The target is a bacterial HicB-like antitoxin, or possibly one domain of it, from a toxin–antitoxin system. The site of interest spans β-strands, their adjoining loops and one face of a helix, and the binder is a nanobody of 114 residues. All structures and outcomes described here are computed rather than measured, and real binding may differ.

The target sequence is: MVDTAAARSALECGSEAAAAAALANGMRYVVIIEKGASSFGAYVPDLPGCAAVGETREEALRLIRKAVDLHVSSMREHGDPLPEPTSSTEYVQV

The starting nanobody is: QVQLVESGGGLVQAEGSLRLSCLVSGDISGYYNIGWYRQAPGKQREFVARITYNGYIEYADSVRGRFTISKDNSKKTLYLQMGSLQPEDTAVYYCRLLSFDDYWGQGTQVTVSS

Structure prediction before any mutation:
């Protein structure tokens, strides 16, 4: 069973970073969202180079989903296997 | 840091064309979108067009089909080719680079006369 503490903590953190999943070919990839001074960044650790930025968290999520779709489509066009989703998130109390 | 310098603005007659350029200088770390916004007198600044980090291109509905955004990475220059210009396209046009930080140019005036 997936550790719900890490997933819950990532979703409950509303400030600088939160994880969300992106769907591709029935697989789920971790998305890391980073809050900037004037923006939100998103990237997918298991898909190097797959990143997006938006003015809001929702826009960053919309754009990272498009980026994942483009990334996966490019890999399939070139016959490359999709990387296994091996990343997860965790919080520790300080 | 990052600096954005727009050029190519001016006075043009309706139905005319104009090409704006935005020269990007400085060190950009990370991922970013780059695009064009405009502000007409007495109105709020509005989105025109952008190229996202992953290469996806978006246009405002009011300019789709008439404007074309492009970039030349070797020249570090973003372009906006504006065609079929109308008087309502009159505005100051701004280049914007949105990363974790938000960078704006000083703008270039486009005036479309009837």
């Amino acid at each position: 069973m997936v550790d719900t503490a890490a997933a819950r903590s990532a979703l409950e953190c509303g400030s600088e970073a939160a994880a969300a999943a992106a769907l591709a070919n029935g697989m789920r990839y971790v998305v890391i969202i980073e809050k900037g001074a004037s923006s939100f960044g998103a990237y997918v650790p298991d898909l190097p180079g797959c990143a997006a930025v938006g003015e809001t968290r929702e826009e960053a999520l919309r754009l990272i989903r498009k980026a994942v779709d483009l990334h996966v489509s490019s890999m399939r066009e070139h016959g490359d296997p999709l990387p296994e989703p091996t990343s997860s998130t965790e919080y520790v109390q300080v | 840091q990052v600096q954005l310098v727009e050029s190519g603005g001016g006075l043009v007659q309706a139905e005319g064309s104009l090409r704006l350029s935005c020269l990007v200088s400085g060190d950009i770390s990370g991922y970013y979108n780059i695009g064009w916004y405009r502000q007409a007198p007495g109105k709020q600044r509005e989105f025109v067009a952008r190229i996202t980090y992953n290469g996806y291109i978006e246009y405002a509905d009011s300019v789709r089909g008439r404007f074309t955004i492009s970039k030349d990475n070797s020249k570090k220059t973003l372009y906006l080719q504006m065609g079929s210009l109308q008087p309502e396209d009159t505005a100051v046009y701004y280049c914007r680079l949105l990363s974790f930080d938000d960078y704006w140019g000083q703008g270039t005036q486009v005036t479309v006369s009837s």

Residues are numbered sequentially along each chain, without an antibody numbering scheme. At the outset, the binder's CDR1 lies against the target's strands, CDR2 faces the helix running through Glu59 to Leu70, and CDR3 reaches the loop from Gly36 to Ser39. Each trial modifies the best design so far, the incumbent, and is compared with it.

In trial 1, Y31Q/N54I/F100Y is predicted to weaken affinity greatly. In the starting design, the binder's Tyr31 hydrogen-bonds to the target's Glu34 and rests on its strands, while Asn54 touches the target's Ala67 and Phe100 its Gly36. The variant has no reliable placement, and the loss cannot be assigned to any one swap.

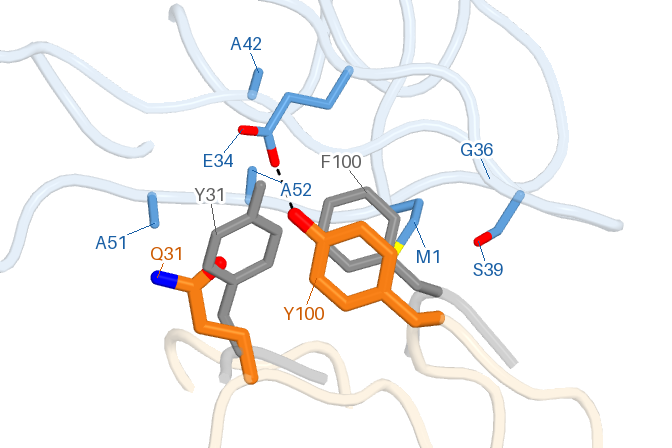
F100Y and Y31Q are shown near the target's Glu34, Gly36 and Ala51, with old side chains in gray, new ones in orange and target residues in blue. These views use one predicted model apiece and draw its polar contacts as dashes; the text counts only contacts that most of the models share.

Following R50Y in trial 2, the complex shows essentially unchanged predicted binding. The binder's CDR2 Arg50 forms a salt bridge with the target's Glu59 but lies near its like-charged Arg62. Tyrosine hydrogen-bonds to both, so the lost attraction and the relieved repulsion may cancel. Arg50 stays.

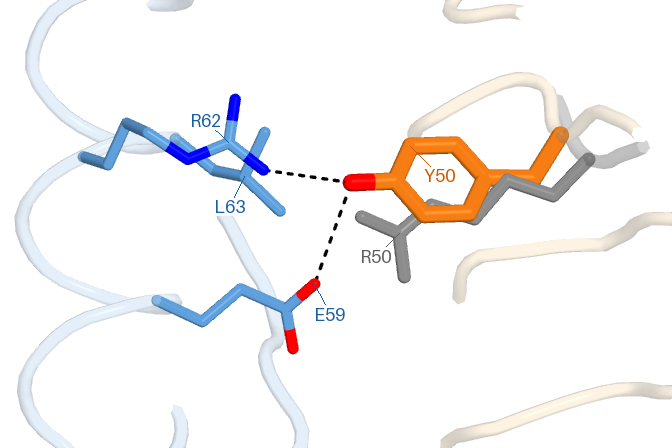
R50Y is shown beside the target's Glu59, Arg62 and Leu63.

The N54F variant of trial 3 gains predicted affinity and becomes the incumbent. Where the binder's asparagine rests only on the target's Ala67, phenylalanine reaches Ala52, Leu63, Lys66, Ala67 and Leu70. The ring probably succeeds by covering this largely nonpolar patch between strand and helix.

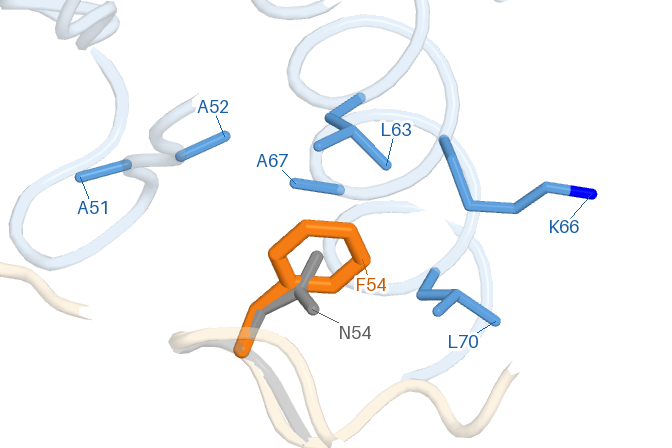
N54F is shown among the target's Ala52, Leu63, Ala67 and Leu70, with the old binder superposed on the new complex.

Following Y31M in trial 4, computed binding is sharply reduced, and the swap is discarded. The incumbent's Tyr31 lies on the target's Gly41 and Ala51, whereas the methionine variant cannot be positioned with confidence. Such small residues leave a shallow surface, which plausibly suits a flat ring better than a flexible chain.

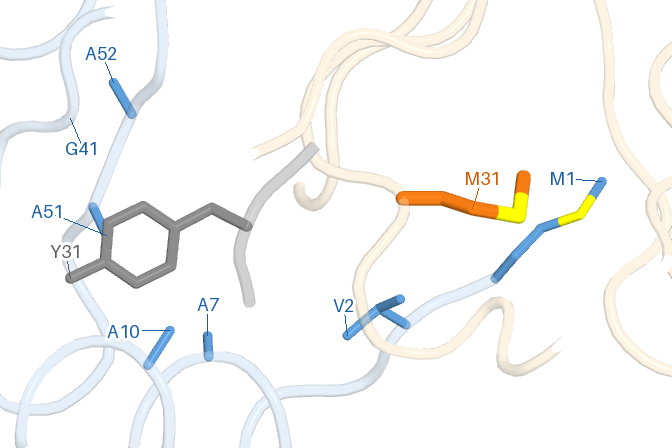
Y31M is shown near the target's Gly41, Ala51 and Ala52, with the variant superposed on the earlier complex.

In trial 5, T52V leaves predicted affinity about as it is. In CDR2, valine settles against the target's Leu63, which threonine only grazes, but the binder's Asn33 and Tyr56 lose packing with the target's Val53 and Leu70, respectively. These changes may offset each other, and the incumbent stands.

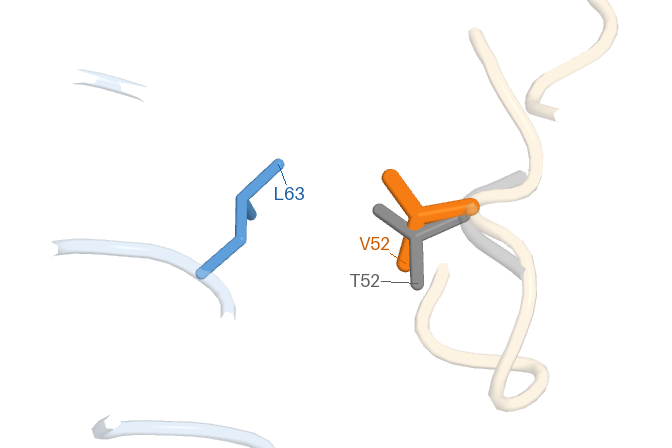
T52V is shown next to the target's Leu63.

Following Y53N in trial 6, the complex shows improved predicted binding, and the swap is carried forward. The binder's CDR2 tyrosine leans on the target's Ala51, whereas asparagine hydrogen-bonds to that residue's backbone. The target's Val53 also exchanges packing with the binder's Asn33 for packing with its Leu98. Either change could contribute in this background.

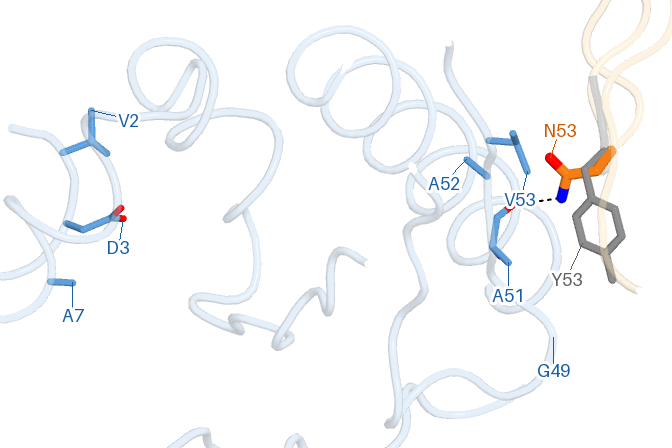
Y53N is shown with the target's Gly49, Ala51, Ala52 and Val53.

The S99I variant of trial 7 loses much of its predicted affinity, has no dependable placement and is set aside. The binder's Ser99, in CDR3, hydrogen-bonds to the target's Ser39 through its main chain, which isoleucine also has, so this contact alone does not explain the result. The branched side chain may crowd the loop or alter its shape.

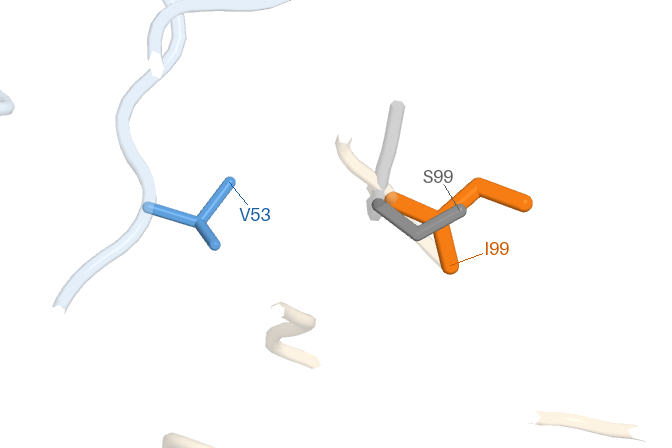
S99I is shown near the target's Val53, with the variant superposed on the earlier complex.

Following T52L/Y56V/F100L in trial 8, computed binding is enhanced, and all three swaps enter the incumbent. The binder's Leu52 presses on the target's Leu63 where threonine hardly reaches, and Val56 keeps tyrosine's contact with the target's Lys66 while giving up Leu70. The binder's Leu100 retains contact with the target's Gly36, adds Glu34, and makes main-chain hydrogen bonds to Ala37 and Ser39 in place of one to Ser38. Elsewhere, the binder's Tyr31 regains its bond to the target's Glu34, and its Glu58 loses a salt bridge to the target's Arg62. This trial cannot apportion the credit.

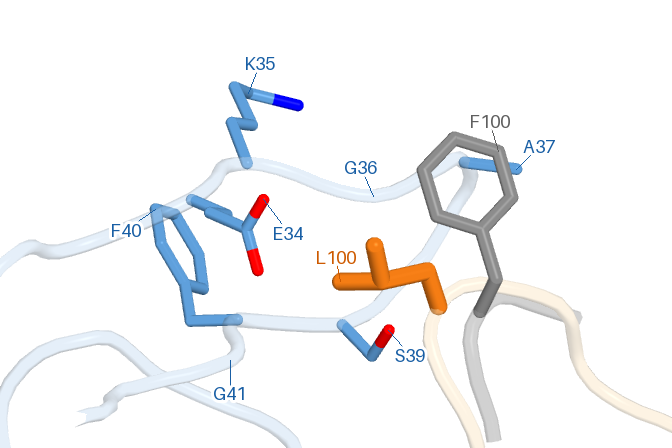
F100L is shown against the target's Glu34, Gly36, Ala37 and Ser39.

In trial 9, L98G weakens predicted affinity severely and is rejected. The binder's CDR3 Leu98 sits against the target's Ser39, Val53 and Gly54, while glycine merely brushes Val53. The binder's Tyr31 and Asn53 also lose contacts with the strands, suggesting that the leucine both fills space and steadies the wider interface.

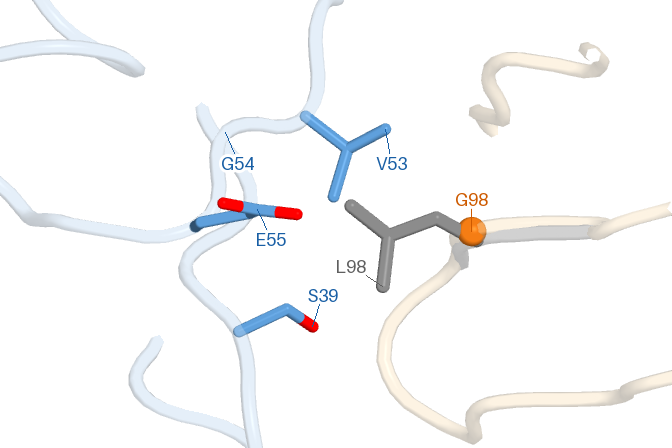
L98G is shown with the target's Ser39, Val53, Gly54 and Glu55.

Following I34L in trial 10, the complex shows much the same predicted binding. Neither side chain at this CDR1 position makes lasting contact with the target, which fits the neutral result, although the binder's Phe54 regains contact with the target's Ala52. Ile34 is retained.

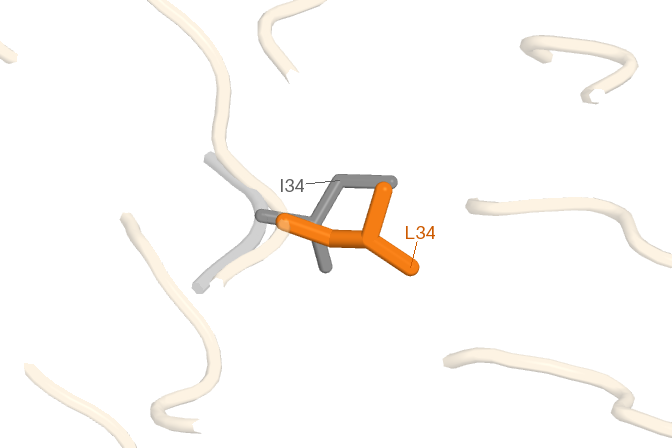
I34L is shown with no target residue close enough to be drawn.

The N53Y variant of trial 11 gains predicted affinity and takes over as the incumbent. Tyrosine again rests on the target's Ala51, replacing asparagine's hydrogen bond. Meanwhile the binder's Tyr31 acquires a bond to the backbone of the target's Ala42, and its Phe54 reaches the target's Ala52. Because this reverses trial 6 and both directions are favored, the preference at position 53 apparently depends on the surrounding residues, which trial 8 has since altered.

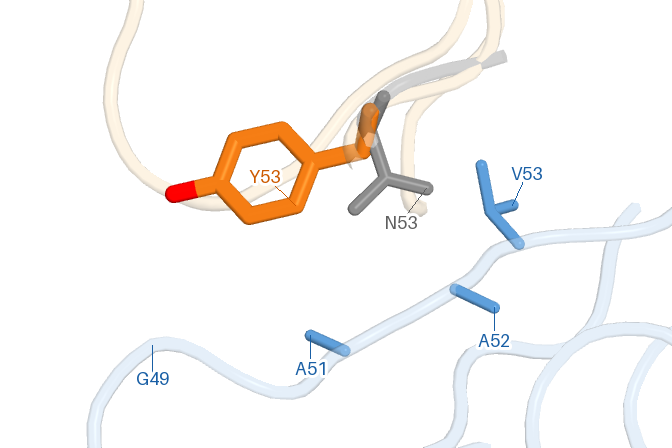
N53Y is shown with the target's Gly49, Ala51, Ala52 and Val53.

Following L100F in trial 12, computed binding is reduced, so leucine stays. Phenylalanine keeps the main-chain bonds to the target's loop and adds one to Ser38, but it lacks leucine's contact with the target's Glu34. The binder's Tyr31 and Asp102 also lose hydrogen bonds to the target's Ala42 and Ser38, respectively. This isolated reversal supports a contribution from F100L in trial 8, perhaps because leucine fits better beside Glu34.

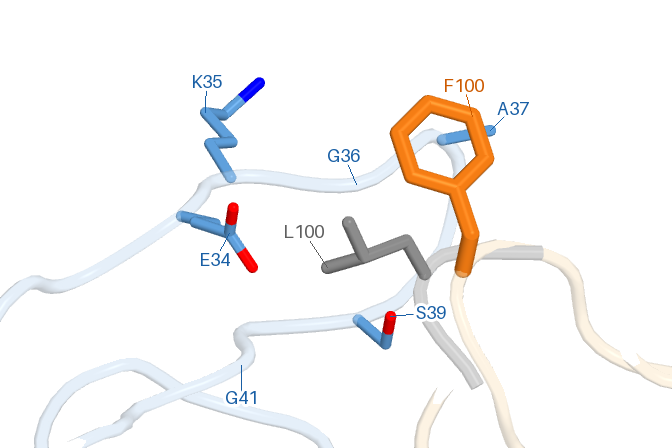
L100F is shown against the target's Glu34, Gly36, Ala37 and Ser39.

In trial 13, Y31M/R96Y/L100E is expected to weaken affinity greatly, and none of it is kept. The nanobody is modelled in a different orientation. Its Met31 holds none of tyrosine's contacts with the strands, and its CDR3 Tyr96 touches the target's Leu70 instead of forming arginine's salt bridge with Glu55. Its Glu100 leaves the target's loop for the helix, pairing with Arg62 but approaching the like-charged Glu59. Y31M is damaging alone in trial 4, but the share of each swap here is unresolved.

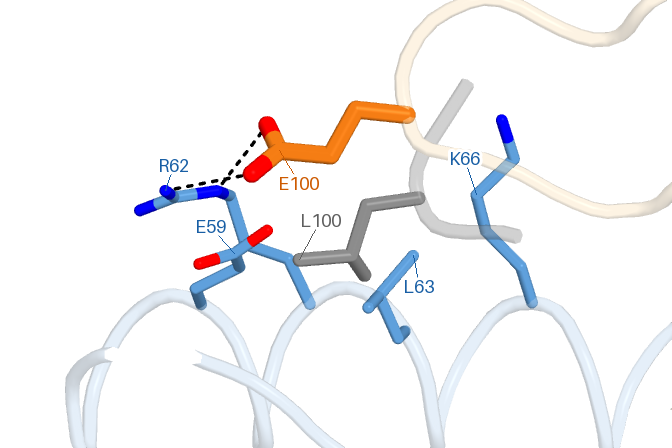
L100E is shown near the target's Glu59, Arg62, Leu63 and Lys66, with the old binder superposed on the new complex.

Following L100R in trial 14, the complex shows impaired predicted binding, and the incumbent stands. Arginine hydrogen-bonds to the backbone of the target's Lys35 but makes no salt bridge with Glu34, and leucine's packing there disappears. The binder's Tyr31 also loses its hold on the target's Ala42, Ala52 and Val53. As with phenylalanine, a larger residue seems to unsettle the adjacent tyrosine's contacts.

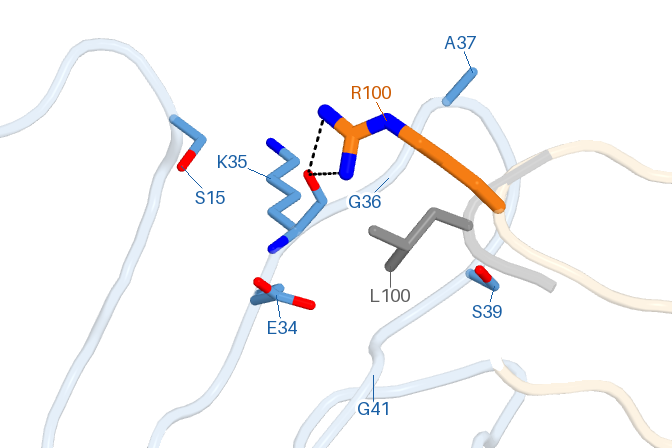
L100R is shown with the target's Glu34, Lys35, Gly36 and Ala37.

The F54L variant of trial 15 loses predicted affinity and is dropped. Of the target patch that the binder's phenylalanine covers, leucine touches only Ala67, just as the original asparagine does. Hydrophobicity alone therefore appears insufficient without the breadth of the ring.

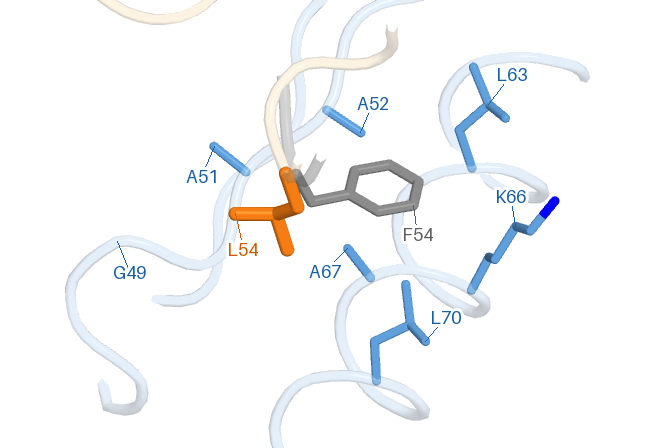
F54L is shown among the target's Ala52, Leu63, Lys66, Ala67 and Leu70.

Following F54N/V56G/L100Y in trial 16, computed binding is greatly reduced, and the incumbent is kept. The binder's Asn54 retains only the target's Ala67 and Leu70, its Gly56 gives up the target's Lys66, and its Tyr100 loses the target's Glu34 and Ser39. The hydrogen bonds lost elsewhere in trial 12 vanish again. This agrees with the single swaps at positions 54 and 100, although it isolates none of the three changes.

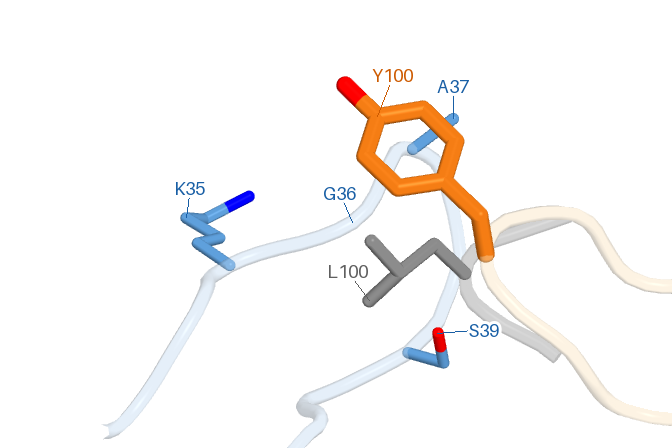
L100Y is shown beside the target's Gly36, Ala37 and Ser39, with the old binder superposed on the new complex.

In trial 17, L98I weakens predicted affinity and is not adopted. Isoleucine still touches the target's Ser39 but misses Val53, and the binder's Tyr31 loses its bond to the target's Ala42. Since the two side chains are isomers, shape is the likely cause, with leucine's more distant branch better placed to reach Val53.

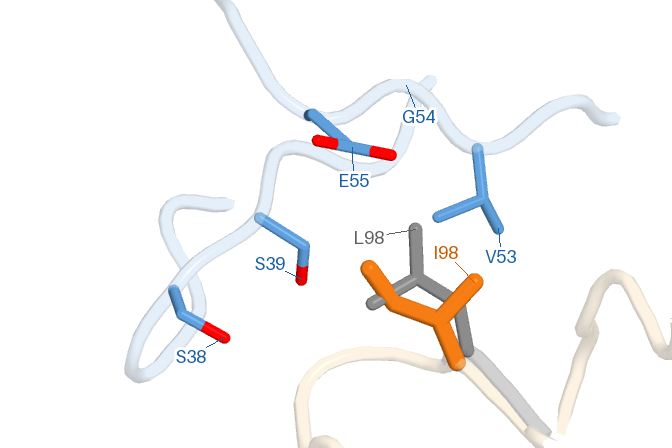
L98I is shown with the target's Ser39, Val53 and Gly54.

The best design overall is the incumbent established in trial 11, which differs from the start by T52L/N54F/Y56V/F100L. It is predicted to bind far better than the starting nanobody, and its interface is modelled with confidence.

Its sequence is: QVQLVESGGGLVQAEGSLRLSCLVSGDISGYYNIGWYRQAPGKQREFVARILYFGVIEYADSVRGRFTISKDNSKKTLYLQMGSLQPEDTAVYYCRLLSLDDYWGQGTQVTVSS

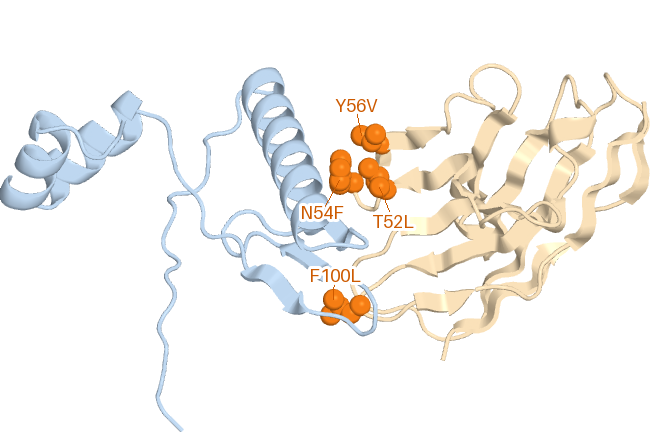
The whole final complex is shown with the target in pale blue, the binder in pale orange and the side chains that differ from the start as orange spheres.

For this target, the predictions favor well-fitted aromatic and aliphatic side chains at four binder positions. Tyr31 lies across the target's strands and hydrogen-bonds to Glu34 and Ala42, while Phe54 spans the patch from the target's Ala52 to Leu63, Ala67 and Leu70. Leu98 reaches the target's Val53, and Leu100 fits against its Glu34 and Gly36 while bonding to the loop through the main chain. The binder's Leu52 and Val56 add contact with the helix and its Arg96 pairs with the target's Glu55, although their individual value is untested. There is some latitude at binder positions 34 and 50, and the choice at 53 depends on context. The predictions disfavor replacing the ring at 31 or 54, removing or reshaping the leucine at 98, putting isoleucine in place of Ser99, and introducing an aromatic or charged residue at 100.